# Substitutions in a minibinder directed at a DUF192 protein

A tryptophan just past the end of a β-strand is the most distinctive residue of the site on the target, a DUF192 domain-containing protein from Paraburkholderia. The binder is an 81-residue minibinder with three helices and a short strand.

Target sequence: MRARLVHRGEPTRIVVEVADKAIERMRGLLGRSRLDDDRALWLEPCNAVHTFGMRFPIDVVFIDRRGSVLSIHRNVARGRVLFCWRARAVLELCADAAQALRIEVGGKLVWRALT

Starting binder sequence: EEEEEEEEEELANFEINFDLDKGDAREFVKAAAEMISRMGKIAARARGKSKEDREMLARGFEQLLEILAFLLERIEEAEEQ

Predicted starting complex, target first:
């Protein structure tokens, strides 16, 4: 499902693909040769991710049930496993996109379905 | 008391590098052992948490163990070559 990423109540230029199946969450960005700067993956429910089949680095943002940012992992290379106990969703972005969007711990991230 | 808060924050999150580009079987086992150790320390603190928090921990651990099984299959295939 495609949706607009909203940061601190304001729509961003980022369109997220929302994935809610276990297989899709585990596969995420696998098989893609690139991720456009204005696209991202939103995994929910999710509190663990891996980058084993990734061809490019990504930013990983863990988000709690209220949409608050718990942690931000920048430029995550392949071969990593990340876990955040309290996370309920994970946002995967192009490397450096979290900084460009000024995403910070304690910030608010949600999505709105595109109509 | 401040030690408890710092320890809880460290134990609630982790990132493990499996170093797939330079790893051999020894490095894989070391990374897997570290991951399992971190999971055990987090699980030990689950007694004081809500049912919802414990259920989310269990879901996360299931995902982590599936990832580990996937990696073990990859290592086994490479060594059979």
């Amino acid at each position: 499902m495609r949706a607009r990423l909203v940061h601190r109540g304001e729509p961003t230029r980022i369109v997220v693909e929302v994935a809610d199946k276990a297989i899709e969450r585990m596969r995420g960005l696998l098989g893609r040769s690139r991720l456009d700067d204005d696209r991202a993956l939103w995994l929910e429910p999710c509190n663990a991710v891996h980058t084993f089949g990734m061809r490019f680095p990504i930013d990983v943002v863990f988000i709690d049930r209220r949409g608050s940012v718990l942690s931000i992992h920048r430029n995550v290379a392949r071969g990593r496993v990340l876990f955040c106990w309290r996370a309920r969703a994970v946002l995967e972005l192009c490397a450096d996109a979290a900084q460009a969007l000024r995403i910070e711990v304690g910030g608010k991230l949600v999505w709105r379905a595109l109509t | 008391e401040e030690e408890e808060e710092e320890e809880e924050e460290e134990l609630a999150n982790f990132e493990i590098n499996f170093d797939l580009d330079k790893g051999d079987a020894r490095e894989f086992v070391k990374a897997a052992a570290e991951m399992i150790s971190r999971m055990g320390k987090i699980a030990a603190r689950a007694r004081g948490k809500s049912k919802e928090d414990r259920e989310m921990l269990a879901r996360g651990f299931e995902q982590l163990l599936e990832i580990l099984a996937f990696l073990l299959e990859r290592i086994e295939e490479a060594e059979e070559q």

In the starting complex, the binder's strand pairs with the target backbone at Val81 and Phe83. Its second and third helices meet target Phe83 and Trp85, and the third continues toward target Phe52. Every structure and effect reported here is computed by modelling, not measured. Each mutant is built on and compared with the reference, the best design up to that point, and its substitutions are discarded unless stated otherwise.

## 1. F14V and N17D

With F14V and N17D, predicted binding deteriorates relative to the reference. In the binder's strand, Phe14 normally shares a backbone hydrogen bond with target Phe83 and packs against it, while Asn17 hydrogen-bonds to target Arg80. The mutant cannot be placed reliably on the target. Lost aromatic packing is a plausible cause, but the substitutions are not separated.

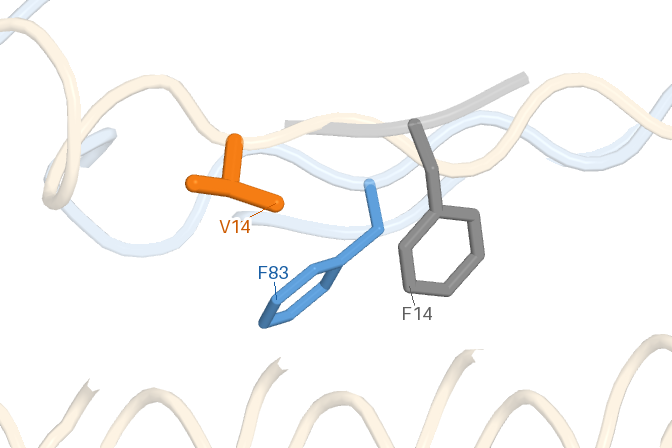
F14V beside target Phe83, with the mutant laid onto the reference pose, the old side chain gray, the new one orange and target residues blue. These views use one predicted model apiece and draw its polar contacts as dashes; the text goes by what most predictions agree on, which may be fewer bonds.

## 2. A12V and F14N

The predicted affinity for A12V with F14N shows a large decline from the reference. Binder Ala12, ending the first helix, makes a backbone hydrogen bond with target Trp85. The mutant's pose is uncertain. Valine may crowd that junction, and polar asparagine is probably a poor partner for the target's Phe83 ring.

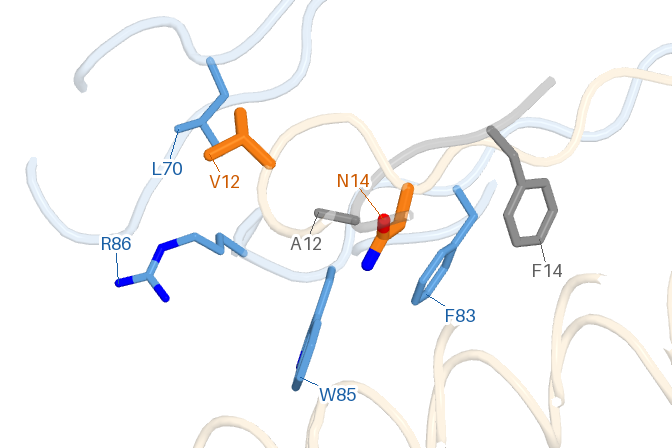
A12V and F14N laid onto the reference pose, with target Phe83, Trp85 and Arg86.

## 3. F14V and L71G

Judged against the reference, F14V with L71G confers greatly diminished predicted binding. The pair trims hydrophobic side chains at separate patches: binder Phe14 against target Phe83, and third-helix Leu71 against target Phe52. No dependable pose emerges. The recurrence of F14V casts suspicion on it.

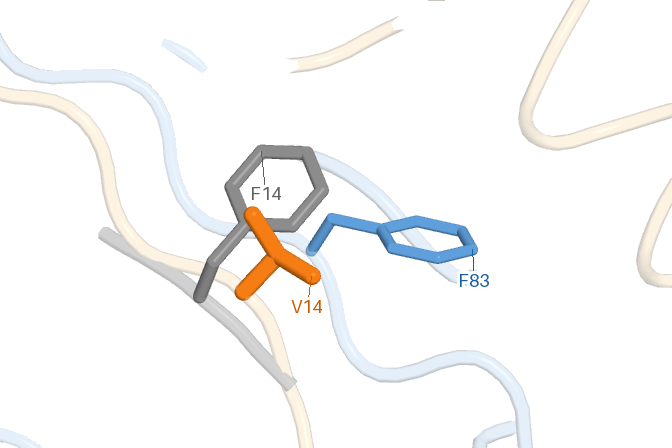
F14V beside target Phe83.

## 4. N17D and D53E

Applied together, N17D and D53E are predicted to be detrimental to binding. Binder Asp17 forms a salt bridge with target Arg80. In the third helix, Asp53 has salt bridges to target Arg65 and Arg88 and a backbone hydrogen bond to Trp85, whereas Glu53 only grazes Trp85. The second helix also loses packing on target Phe83 and Trp85. These losses may outweigh the new bridge, although glutamate preserves the charge.

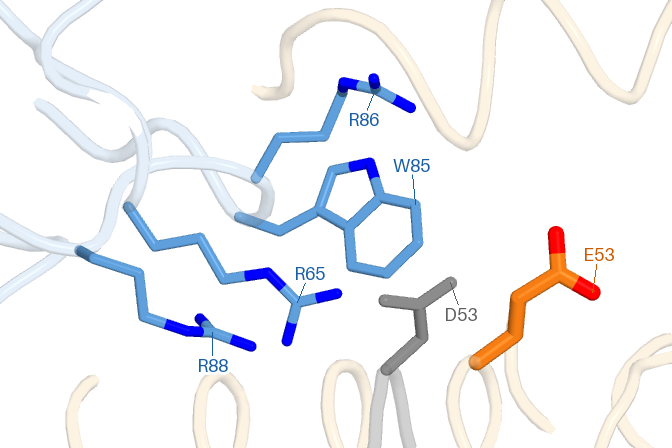
D53E with target Arg65, Trp85, Arg86 and Arg88.

## 5. F18L and M56N

For F18L with M56N, the predicted effect on binding is about neutral. In the loop after the binder's strand, Leu18 keeps the backbone hydrogen bond to target Gly79 but lacks phenylalanine's packing on Phe52 and Val81. Third-helix Asn56 trades methionine's packing on target Asn47 and Arg88 for a hydrogen bond to the Arg86 backbone. Polar gains and packing losses may cancel.

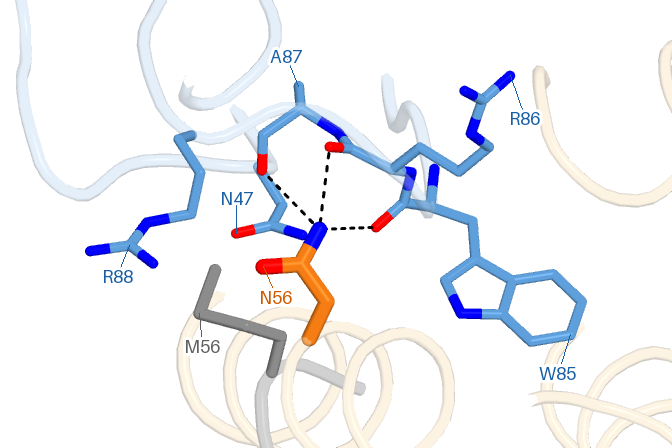
M56N with target Asn47 and the loop from Trp85 to Arg88.

## 6. I16Q and L64M

The I16Q/L64M mutant's predicted affinity falls below that of the reference. Binder Ile16 pairs through its backbone with target Val81, and third-helix Leu64 packs against target Ala48 and Phe83. The mutant has no trustworthy placement. Glutamine may support the strand less well than β-branched isoleucine, or methionine may fit the hydrophobic patch poorly.

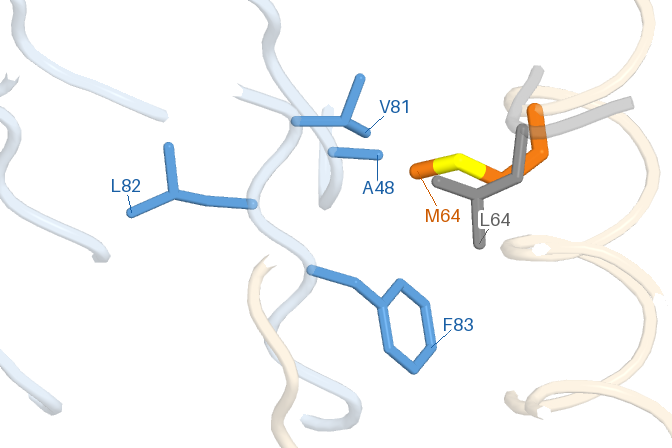
L64M with target Ala48, Val81, Leu82 and Phe83.

## 7. N17D, M35L and M56N

With N17D, M35L and M56N, modelled binding holds roughly steady. Binder Asp17 again bridges to target Arg80, while second-helix Leu35 gives up methionine's marginal contact with target Val81. Asn56 retains the backbone hydrogen bond to target Asn47 without methionine's packing. Around target Trp85, binder Asp53 gains packing as Ala12, Ile42 and Ala46 lose contacts, so the changes may offset one another.

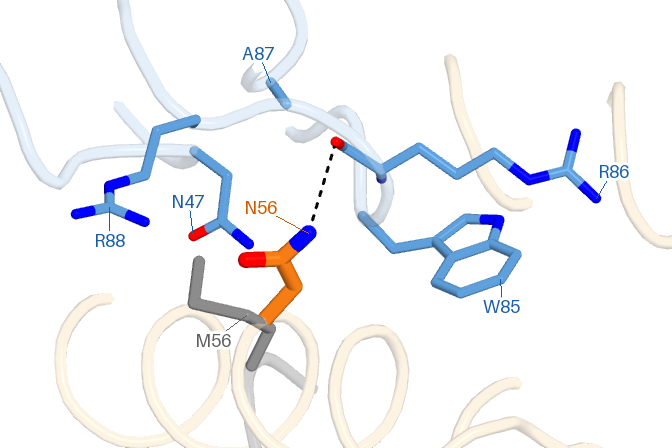
M56N beside target Asn47, Trp85, Arg86 and Arg88.

## 8. L57R and F61V

The computed affinity for L57R with F61V declines from the reference. In the binder's third helix, Leu57 rests on target Phe83 and Trp85, while Phe61 only brushes Phe83. The mutant's position on the target is unresolved. Arginine introduces charge at an aromatic patch near target arginines, and valine may weaken the binder's own core. Either could explain the result.

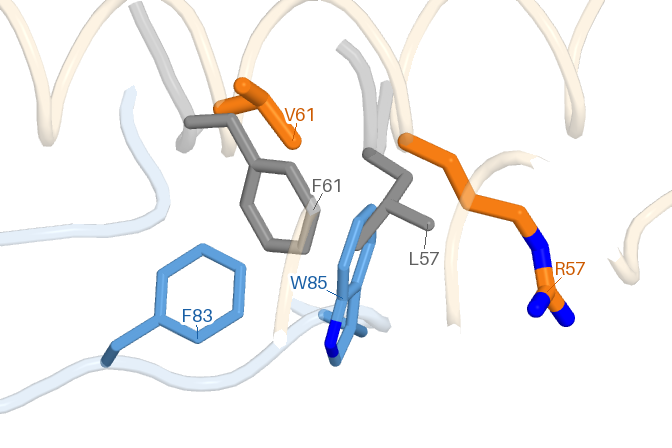
L57R and F61V with target Phe83 and Trp85.

## 9. I42L and L71G

Relative to the reference, I42L with L71G confers improved predicted binding. Second-helix Leu42 packs on target Phe83 and Trp85 as isoleucine does, while Gly71 gives up most contact with target Phe52. Binder Glu52 gains a salt bridge to target Arg88, and Gln63 a hydrogen bond to the Ala48 backbone, although Asp53 loses its bridge to target Arg65. A small repositioning of the helices may be responsible. Both substitutions enter the reference, and the tolerance of L71G here points to F14V as the liability in mutant 3.

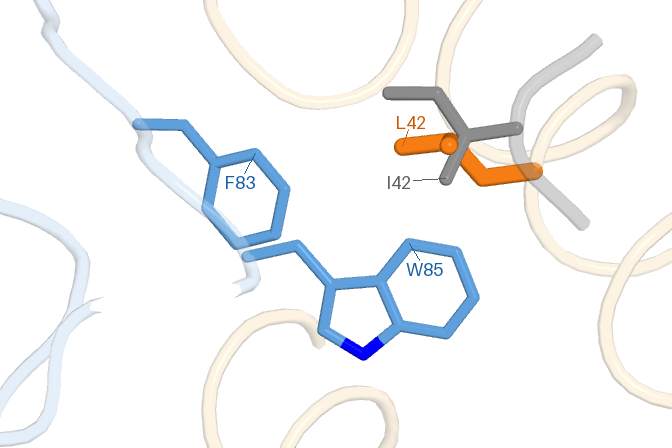
I42L with target Phe83 and Trp85.

## 10. F14Q, L20F and M56F

Together, F14Q, L20F and M56F are predicted to be highly detrimental to binding. Glutamine replaces the binder ring that meets target Phe83. Phenylalanines replace loop residue Leu20, against target Phe52, and Met56, against target Asn47 and Arg88. Without a credible pose, lost packing cannot be distinguished from crowding.

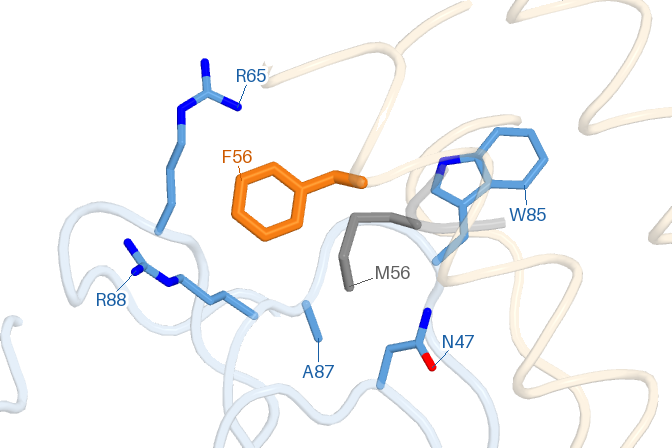
M56F with target Asn47, Arg65, Trp85 and Arg88.

## 11. F14V and A31E

For F14V with A31E, the binding prediction is strongly unfavorable. Binder Ala31 lies in the second helix without persistent target contact, and the mutant's pose is again uncertain. Removing the ring that meets target Phe83 is the likelier cause, though glutamate could disturb the binder's fold.

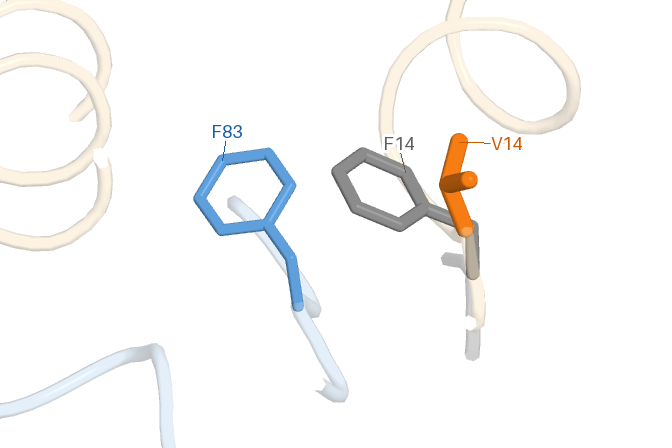
F14V next to target Phe83.

## 12. E15S and Q63M

The E15S/Q63M mutant's expected affinity sinks far below that of the reference. Strand residue Glu15 forms a salt bridge with target Arg80 and packs on Leu82, while third-helix Gln63 hydrogen-bonds to the target's Ala48 backbone. No reliable complex is obtained. Serine lacks the charge and methionine the amide, so either polar anchor may matter.

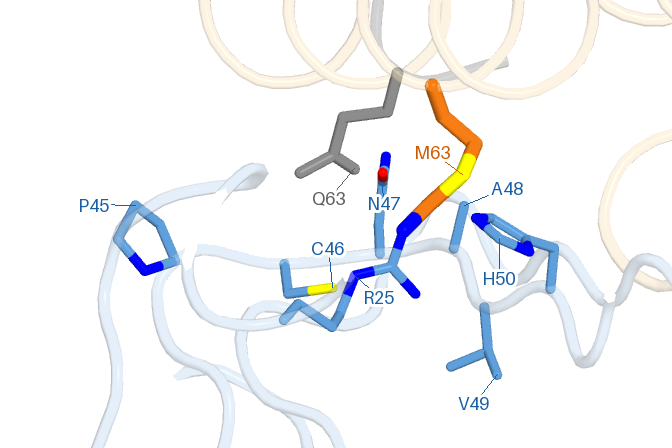
Q63M with target Arg25 and the segment from Pro45 to His50.

## 13. A12L and F14W

With A12L and F14W, predicted binding deteriorates sharply. Binder Leu12 and Trp14 nevertheless preserve the backbone hydrogen bonds and packing with target Trp85 and Phe83, respectively. The contacts do not explain the decline; strain from the larger side chains is one possibility.

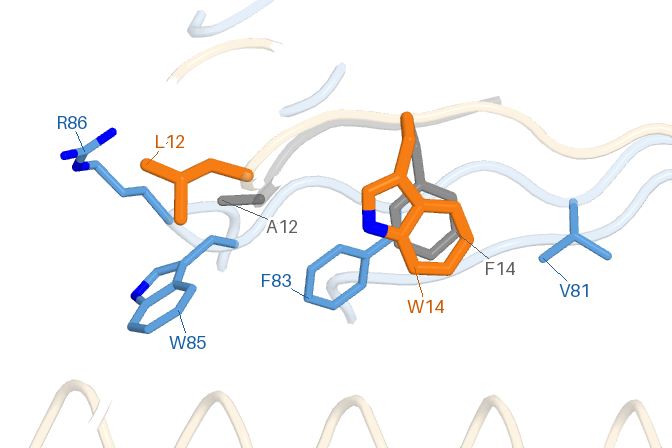
A12L and F14W with target Val81, Phe83, Trp85 and Arg86.

## 14. A46S and M56N

The predicted affinity for A46S with M56N improves on the reference. Second-helix Ser46 loses alanine's faint contact with target Trp85. Asn56 keeps the backbone hydrogen bond to target Asn47 and, along with binder Asp53, now packs on Trp85. This may compensate for binder Leu42 leaving target Phe83 and Glu52 losing its bridge to target Arg88. Because M56N also appears in neutral mutants, it cannot take sole credit. Both substitutions are carried forward.

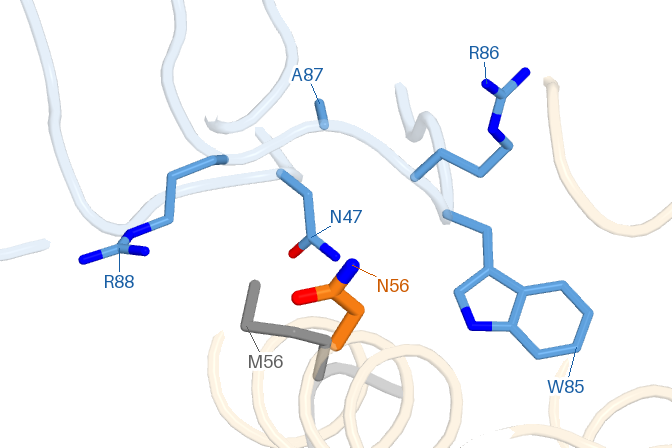
M56N with target Asn47, Trp85, Arg86 and Arg88.

## 15. E1D, G23A and R74V

Compared with the reference, E1D, G23A and R74V confer stronger modelled binding. Binder positions 1 and 23 lie in loops without steady target contact, and third-helix Val74 drops arginine's glancing contacts with target Leu30, Phe52 and Gly53. Binder Glu8 gains a salt bridge to target Arg86, while Asp19 loses a backbone hydrogen bond to target Gly79. The benefit appears indirect and cannot be assigned to one substitution. All three join the reference.

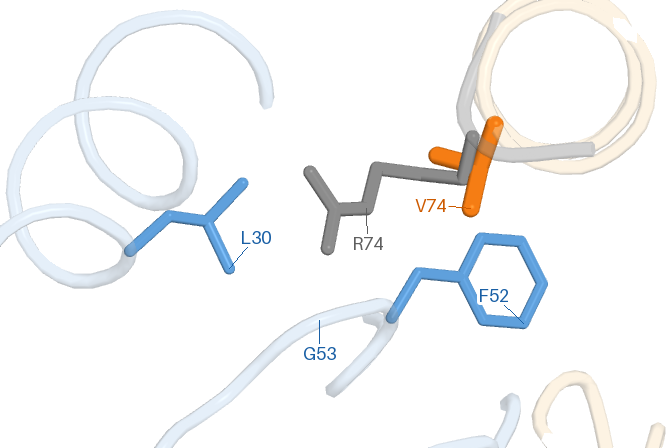
R74V with target Leu30, Phe52 and Gly53.

## 16. N13I, F14M and L20V

In combination, N13I, F14M and L20V are predicted to be very damaging to binding. Strand residues Ile13 and Met14 and loop residue Val20 still contact target Cys84, Phe83 and Phe52, respectively. However, binder Glu8 loses its contacts with target Trp85 and Arg86, and Phe18 no longer packs on target Phe52. The strand may therefore sit less well at both ends.

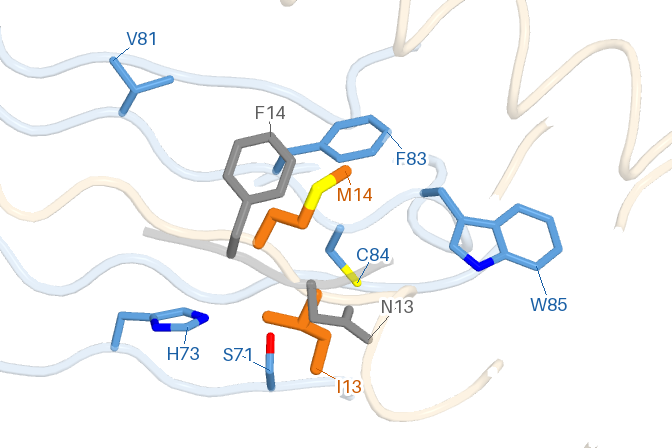
F14M and N13I with target Val81, Phe83, Cys84 and Trp85.

## 17. F14V, F18L and F70A

For F14V, F18L and F70A, the computed effect on binding is strongly unfavorable. Binder Val14 still meets target Phe83, but Leu18 loses packing on target Val81. Third-helix Ala70 only skims target Phe52, whereas phenylalanine covers Leu30, His50 and Phe52. Removing these rings probably leaves too little hydrophobic surface buried.

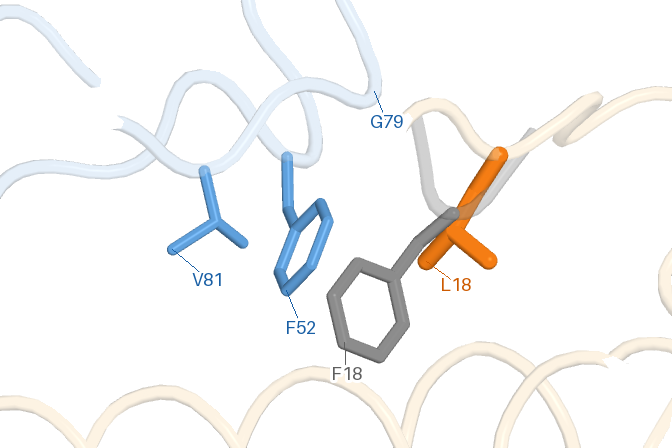
F18L with target Phe52, Gly79 and Val81.

## 18. F18L and K49F

The F18L/K49F mutant's predicted affinity drops far below that of the reference. Binder Leu18 again loses target Val81. Loop residue Phe49 keeps lysine's packing on target Trp85 and removes a positive charge near Arg86, yet binder Glu8 loses both partners and Asp53 its backbone hydrogen bond to Trp85. Since F18L is tolerated in mutant 5, K49F may be responsible, although the background differs.

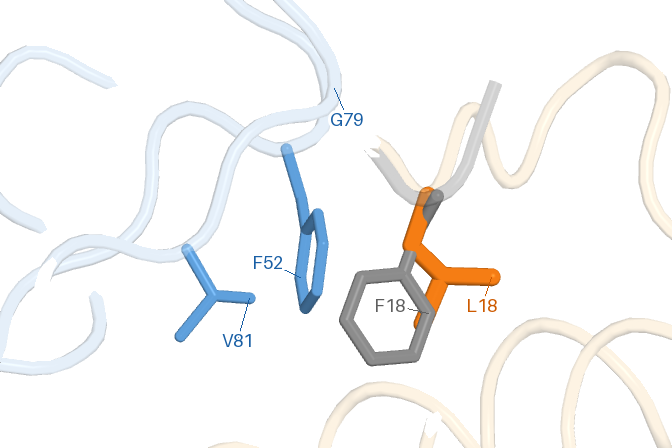
F18L beside target Phe52, Gly79 and Val81.

## 19. N17D and G40A

With N17D and G40A, expected binding stays about level with the reference. Binder Asp17 exchanges a hydrogen bond to target Arg80 for a salt bridge, and second-helix position 40 has no stable target contact before or after. The extra charge seems to add little, perhaps because binder Glu15 already pairs with that arginine.

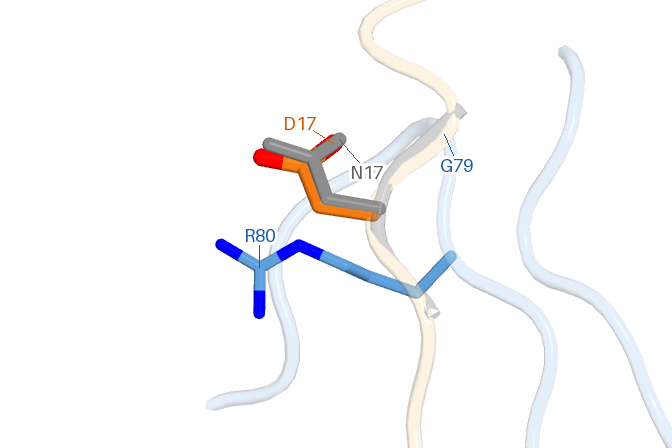
N17D with target Gly79 and Arg80.

## Final design and preferences of the target

The best design overall is mutant 15, which carries E1D, G23A, I42L, A46S, M56N, L71G and R74V. It has a confidently modelled interface and is predicted to bind far better than the starting design.

Final binder sequence: DEEEEEEEEELANFEINFDLDKADAREFVKAAAEMISRMGKLAARSRGKSKEDRENLARGFEQLLEILAFGLEVIEEAEEQ

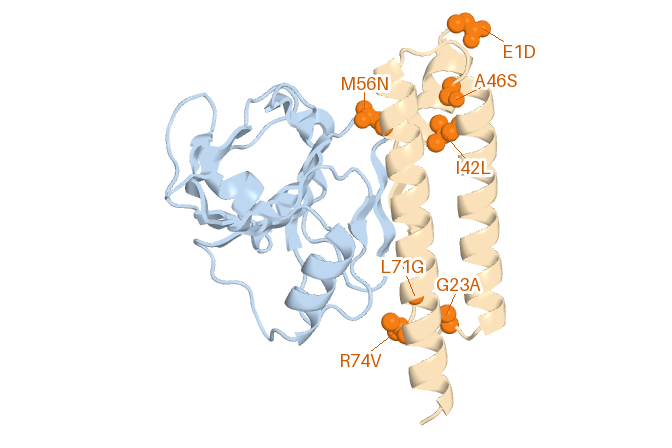
The final complex, with the target pale blue, the binder pale orange and side chains that differ from the start as orange spheres.

The predictions favor a binder that pairs its backbone with target Gly79, Val81, Phe83 and Trp85 and covers the adjoining aromatic rings. Phenylalanine is preferred at binder position 14, against target Phe83: every mutant replacing it fares worse, although none changes it alone. Leucines at binder positions 42, 57 and 64 complete the packing around target Phe83 and Trp85. Binder Phe18, Leu20, Ile67 and Phe70 supply hydrophobic cover for target Phe52, while position 71 tolerates glycine.

Around these patches, the predictions favor acidic side chains facing the target's arginines: binder Glu15 at Arg80, Asp21 at Arg78, Glu52 at Arg65, and Glu8 and Asp53 at Arg86. Amides suit binder position 63, which hydrogen-bonds to the target backbone from Pro45 to Ala48, and position 56, beside target Asn47 and Trp85. Position 17 accepts asparagine or aspartate.

On the evidence of combined substitutions, the predictions argue against replacing Phe14, enlarging Ala12, lengthening Asp53, making Ile16 polar, putting charge at position 57 or an aromatic ring at 49, and removing the polar groups of Glu15 and Gln63.